# Shaping a nanobody against a bacterial PPC domain

The site on this bacterial PPC domain-containing protein poses a problem of mixed chemistry. Its strands carry glutamates and arginines close together, interspersed with tyrosines and methionines, so a binder has to cover nonpolar surface while accommodating charges of both signs. None of these nanobodies has been made or assayed, and all structures and binding effects are predictions.

Target sequence: MKSKLIQTAPGGERTFVLVFDPGDEVLAGLEAFTTGHDVSAGTFTALGALSSVRFGFFDLERKEYESIEVMEQVEVLSLIGNVSRKEDGAVQVHPHIVVGKRDGTALGGHFMRGYVQPTLEVTLVEDPATLRRTFRPEIGIALIDLDEE

Starting nanobody: QVQLQESGGGLVQPGSSLRLSCAASGFTSSYYEMHWVRQAPGKGPEWVSSIFGTGGFKNYATSVKGRFSISRDNPSKTLYLQMNSLRPEDSAVYYCARESFRFSHYSVSGLDYRGQGTQVTVSS

Numbering runs sequentially along each chain rather than by an antibody scheme. At the start, the binder's CDR1 loop lies against target Glu64, Glu66 and Ser67, CDR2 covers the area around Glu69, Met71 and Tyr115, and CDR3 reaches Tyr65 and Met112. Each step mutates the current lead, the best design up to that point.

## Step 1: Phe57Tyr + Phe101Pro + Arg102His + Tyr106Thr

Binder Phe57 rests on target Ser52, Met71 and Tyr115, and Phe101 on target Tyr65 and Met112. Arg102 only grazes the target, and Tyr106 has no stable partner. Predicted affinity rises with these four mutations, and the variant becomes the current lead.

His102 now lies against target Tyr65 and hydrogen-bonds to Gln92, while Tyr57 and Pro101 each lose a contact. The histidine's engagement and a loop stiffened by proline may explain the gain, but no mutation is isolated.

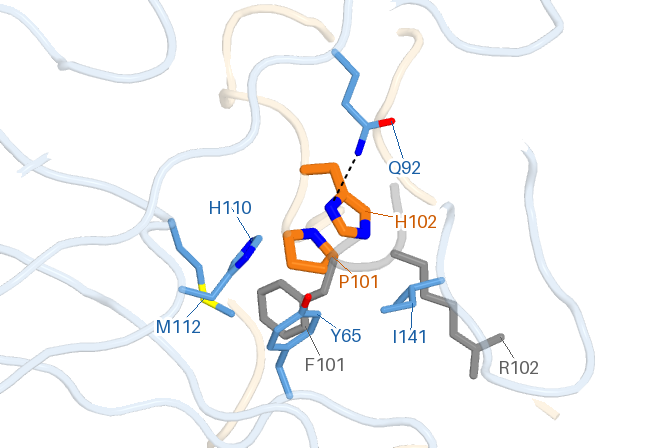
Arg102His and Phe101Pro near target Tyr65, Gln92 and Met112, with the old binder laid onto the new pose; old side chains are gray, new ones orange and target residues blue. Here and below, any dashes link polar atoms that lie close in one sampled model; the discussion ignores those that don't recur across predictions.

## Step 2: Thr28Val + Gly53Leu + Thr54Ser + His105Asp

Binder Thr28 hydrogen-bonds to target Arg62 and Glu64, Gly53 and Thr54 both bond to target Glu69, and His105 touches target Glu25. The variant ranks far worse and is dropped.

No reliable pose emerges, so explanations are tentative. Valine lacks threonine's bonding hydroxyl, and aspartate could be repelled by target Glu25.

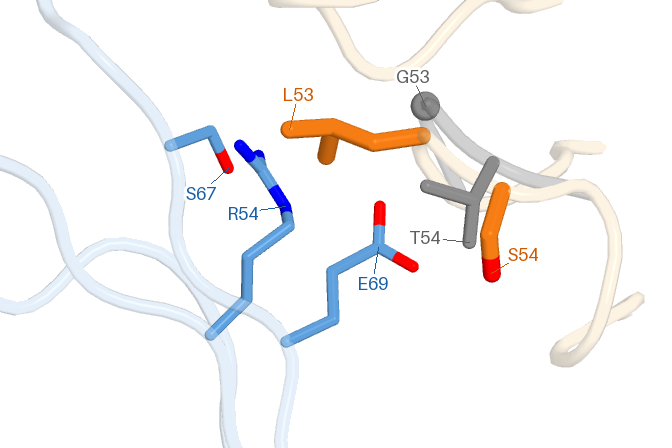
Gly53Leu and Thr54Ser laid onto the earlier design's pose, beside target Arg54, Ser67 and Glu69.

## Step 3: Gly53Pro

Binder Gly53 meets target Glu69 through a backbone hydrogen bond. Proline here is computed to be highly favorable and is carried forward.

That bond disappears, but the ring settles against target Arg54 and Ser67, and binder Glu99 gains a salt bridge to target Arg113. Proline probably fills space that glycine leaves empty while holding CDR2 in a suitable shape.

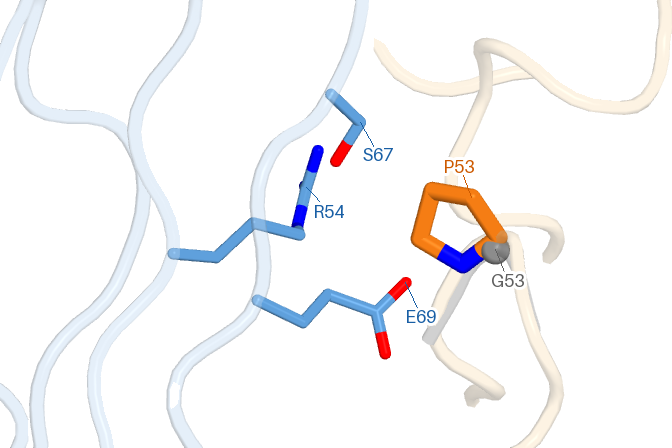
Gly53Pro with target Arg54, Ser67 and Glu69.

## Step 4: Glu33Phe

Binder Glu33 forms salt bridges with target Arg54 and Arg113. With phenylalanine in its place, predicted affinity falls sharply, so glutamate stays.

The variant cannot be placed on the target with confidence. A likely cause is that two arginines lose a shared counter-charge and face a bulky neutral ring instead.

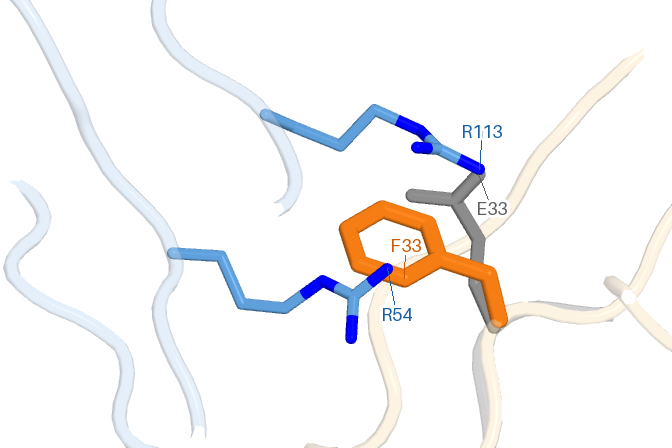
Glu33Phe laid onto the earlier design's pose, next to target Arg54 and Arg113.

## Step 5: Tyr31Ser + Phe52Trp + Gly55Arg + His102Gly

Binder Tyr31 contacts target Arg62, Tyr65 and Glu66, and Phe52 contacts target Arg54, Glu69, Met71 and Arg113. Gly55 has no regular partner, while His102 touches target Tyr65 and Ile141. This combination is expected to be a weaker binder and is not kept.

Trp52 covers more surface and Arg55 reaches target Glu69, but Ser31 makes just a hydrogen bond to the backbone of target Tyr65, and Gly102 hardly engages. Removing two rings may cost more than the new contacts repay.

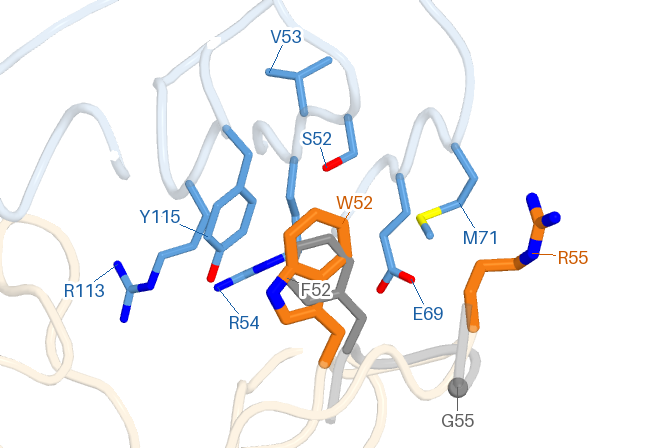
Phe52Trp and Gly55Arg with target Arg54, Glu69, Met71, Arg113 and Tyr115.

## Step 6: Tyr31Glu

Binder Tyr31 still lies across target Arg62, Tyr65 and Glu66. Glutamate is predicted to be very harmful, leaving the current lead unchanged.

The new side chain pairs with target Arg62 but also approaches the negative charge of Glu64. The pose shifts, and binder Thr28 and Tyr32 lose their hydrogen bonds to target Glu64. The added salt bridge apparently cannot make up for this disruption.

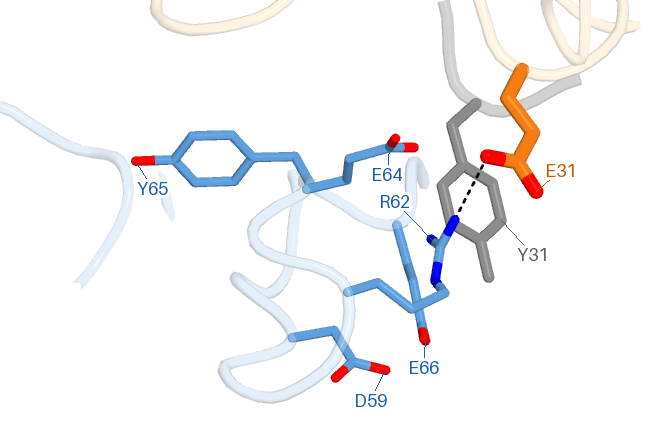
Tyr31Glu among target Arg62, Glu64, Tyr65 and Glu66.

## Step 7: Phe52Trp

Binder Phe52 sits on target Arg54, Glu69, Met71 and Arg113. The tryptophan variant ranks better and takes over as the current lead.

The larger ring keeps those partners and adds target Ser52, Val53 and Tyr115, suggesting that it fills this broad patch more completely. The predicted loss in step 5 therefore seems to come from the accompanying mutations.

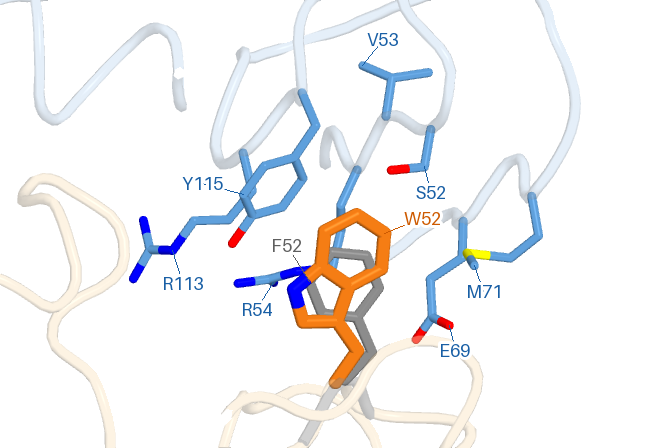
Phe52Trp against target Ser52, Val53, Arg54, Glu69, Met71, Arg113 and Tyr115.

## Step 8: Tyr31Glu

In the current lead, now carrying Trp52, binder Tyr31 touches target Tyr65 and Glu66. Glutamate is computed to be unfavorable and is set aside.

It contacts target Glu66 and hydrogen-bonds to the backbone of Ser67, but does not reach Tyr65. Binder His102 also loses target Ile141. Reduced packing is a plausible cause.

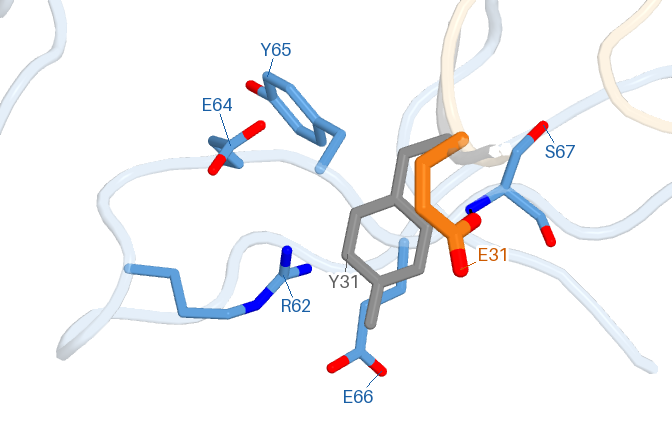
Tyr31Glu beside target Tyr65, Glu66 and Ser67.

## Step 9: Tyr57Phe + Pro101Leu

Binder Tyr57 covers target Met71 and Tyr115, while Pro101 rests on target Tyr65 and bonds through its backbone to His110. Predicted affinity falls steeply, and neither mutation is retained.

Phe57 keeps the same partners, whereas Leu101 only skims the surface and neighboring His102 loses its packing on target Tyr65 and Ile141. This points toward a disturbed CDR3, although the two mutations are not tried separately.

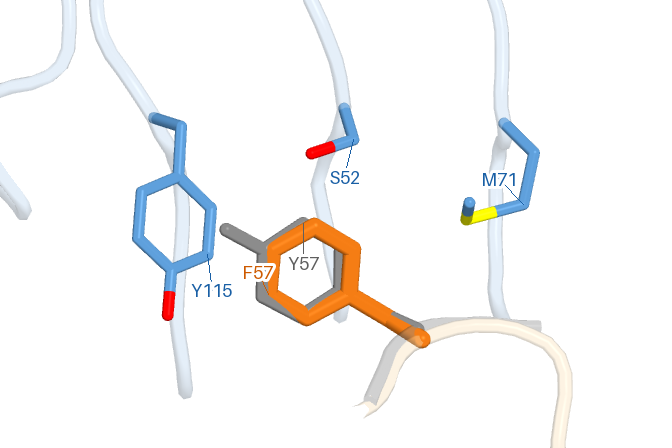
Tyr57Phe with target Ser52, Met71 and Tyr115.

## Step 10: Tyr31Ser + Thr54Ser + Gly55Arg + His105Gly

Binder Tyr31 contacts target Tyr65 and Glu66, and Thr54 holds target Glu69 through both backbone and side chain. Gly55 and His105 make marginal contact. The result is expected to be a much weaker binder and is discarded.

Ser31 has no lasting partner, and Ser54 keeps only the backbone bond. Arg55 reaches target Glu69 and Met71, but the binder shifts, and its Thr28 and Tyr32 no longer bond to target Glu64. As in step 6, losing that anchor probably contributes.

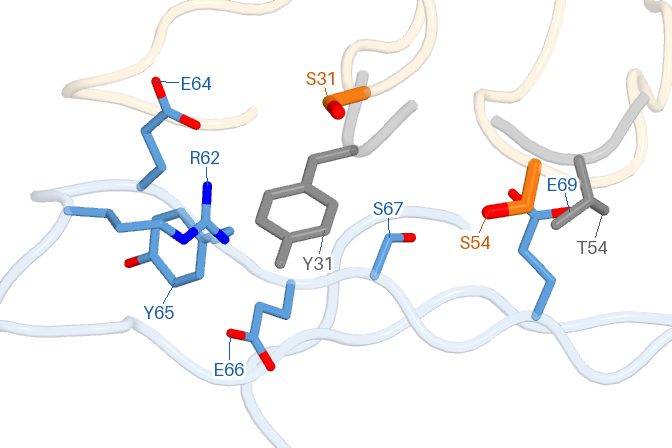
Tyr31Ser and Thr54Ser along target Glu64, Tyr65, Glu66 and Glu69.

## Step 11: Ser29Phe

Binder Ser29 has no consistent contact with the target. Phenylalanine ranks worse, so serine remains.

Phe29 finds no partner either, yet the pose moves: binder Pro101 loses target Tyr65 and His110, and Phe103 loses target Lys86. Direct contacts do not explain this, though a change in the shape of CDR1 might.

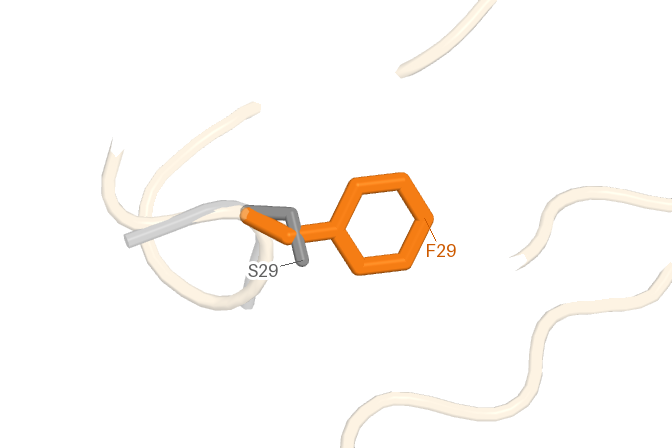
Ser29Phe, with no target residue near enough to be drawn.

## Step 12: Ser104Arg

Binder Ser104 nestles against Leu27 and Ala28 of a target helix and hydrogen-bonds to target Glu31 through backbone and side chain. Arginine is computed to be strongly unfavorable and is not adopted.

Those helix contacts vanish, and the new positive charge ends up near target Lys86. Arginine is probably too large for the serine's niche, with repulsion adding to the cost.

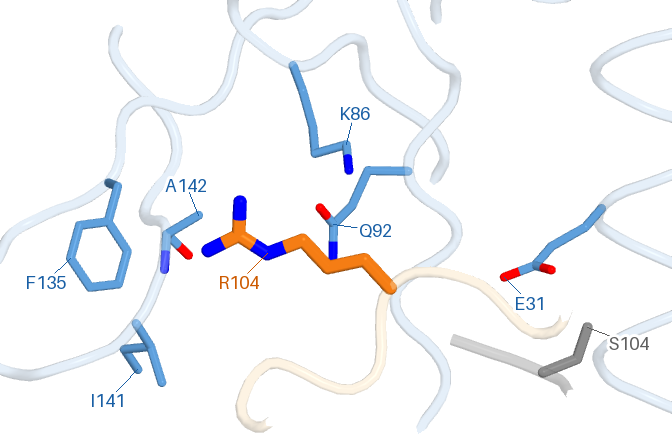
Ser104Arg near target Glu31, Lys86 and Gln92, with the old binder laid onto the new pose.

## Step 13: Tyr32Arg

Binder Tyr32 both leans on target Glu64 and hydrogen-bonds to it. The mutation is predicted to be harmful, and the current lead stands.

Although arginine could in principle pair with glutamate, Arg32 makes no persistent contact. Tyrosine's geometry seems to matter more here than an opposite charge.

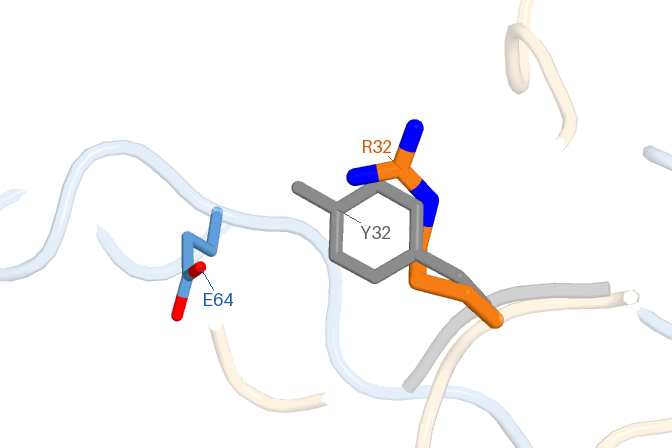
Tyr32Arg next to target Glu64.

## Step 14: Trp52Phe + Pro53Gly + Pro101Phe + His102Lys

Binder Trp52 and Pro53 cover the patch around target Arg54 and Glu69, while Pro101 and His102 share target Tyr65. This set ranks far worse and is abandoned.

Three of the mutations restore starting residues. Phe52 covers less, Gly53 trades packing for its backbone bond, and Phe101 lacks the bond to target His110. Lys102 touches target Phe135 instead of Tyr65. The loss is consistent with undoing steps 3 and 7, though CDR3 may contribute too.

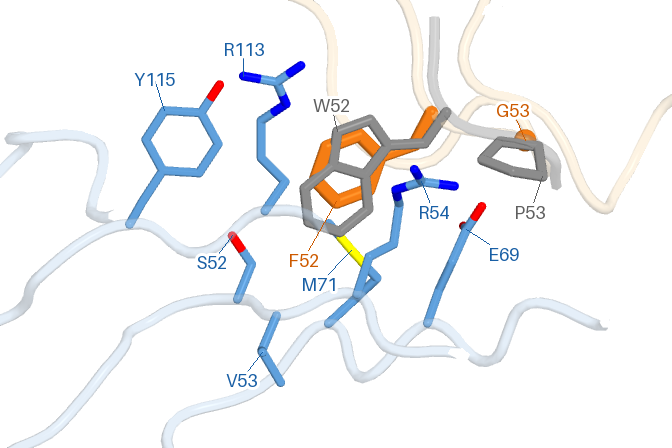
Trp52Phe and Pro53Gly with target Ser52, Val53, Arg54 and Glu69.

## Step 15: Tyr31Glu + Ser100Asp

Binder Tyr31 lies against target Tyr65 and Glu66, and Ser100 has no settled contact. Together the mutations are predicted to be helpful, and both enter the current lead.

Binder Glu31 repeats its step 8 contacts, and Asp100 only brushes target Arg113. Nearby, Pro101 gains contact with target Met112, and His102 hydrogen-bonds to target Tyr65. Since Tyr31Glu alone ranks worse on the same lead, Ser100Asp makes the difference, perhaps by attracting the arginine and settling CDR3. Its effect without Tyr31Glu is unknown.

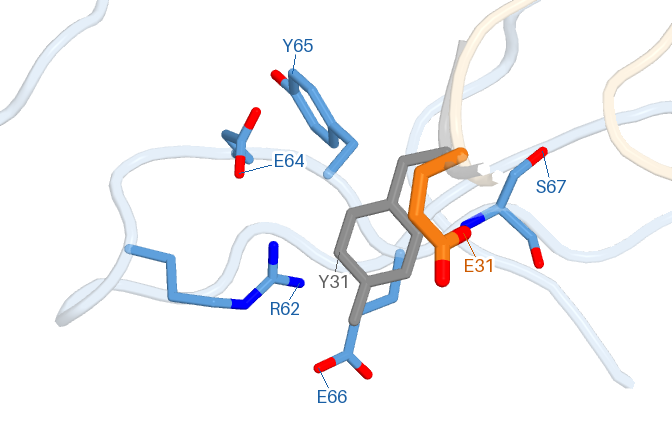
Tyr31Glu with target Arg62, Glu64, Tyr65, Glu66 and Ser67.

## Step 16: Pro53Leu + Tyr57Gln

Binder Pro53 contacts target Arg54, Ser67 and Glu69, and Tyr57 contacts target Met71 and Tyr115. Predicted affinity falls, and the pair is left out.

Both replacements keep these partners and even add hydrogen bonds, Leu53 to target Glu69 and Gln57 to target Ser52. However, binder Thr28 loses its bonds to target Glu64. That loss, or greater flexibility in CDR2, may outweigh the local gains.

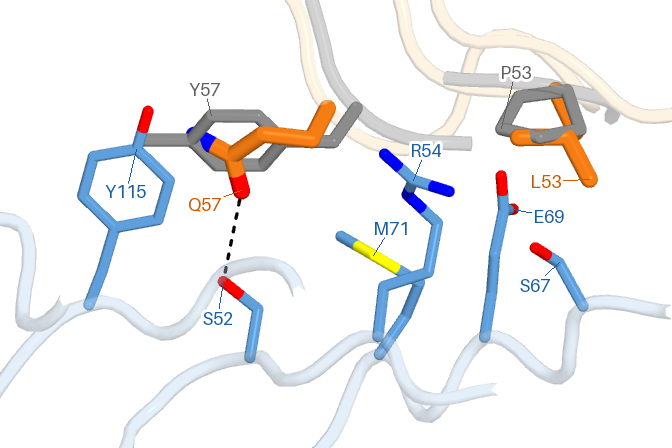
Pro53Leu and Tyr57Gln with target Ser52, Arg54, Ser67, Glu69, Met71 and Tyr115.

## The final design

The best design overall comes from step 15. It carries Tyr31Glu + Phe52Trp + Gly53Pro + Phe57Tyr + Ser100Asp + Phe101Pro + Arg102His + Tyr106Thr, ranks far better than the start, and has a confidently predicted interface.

Final sequence: QVQLQESGGGLVQPGSSLRLSCAASGFTSSEYEMHWVRQAPGKGPEWVSSIWPTGGYKNYATSVKGRFSISRDNPSKTLYLQMNSLRPEDSAVYYCAREDPHFSHTSVSGLDYRGQGTQVTVSS

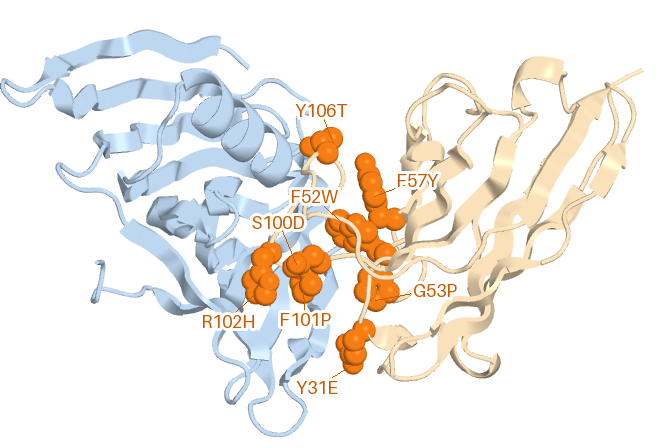
The whole final complex, with the target pale blue, the binder pale orange and side chains that differ from the start as orange spheres.

## What this target wants from a binder

The predictions favor acidic side chains at binder positions 33 and 99, facing target Arg54 and Arg113, with Asp100 helpful at least alongside binder Glu31. In CDR2 they favor a broad tryptophan at 52 and a rigid proline at 53, each supported by a single mutation. Thr54 bonds to target Glu69, and an aromatic ring at 57 covers target Met71 and Tyr115.

In CDR1, the preferred designs keep the hydroxyl-bearing Thr28 and Tyr32 on target Glu64. In CDR3, they keep a small hydrogen-bonding Ser104 against the target helix and Phe103 on target Lys86 and Gln92. Pro101 and His102 suit target Tyr65, though that evidence comes only from combined mutations.

The predictions argue against replacing the charge at binder position 33 with a nonpolar ring, putting arginine at 32 or 104, adding bulk at 29, or introducing Tyr31Glu alone. They also favor protecting existing anchors, since a new salt bridge or hydrogen bond can accompany a worse ranking when contacts elsewhere are lost.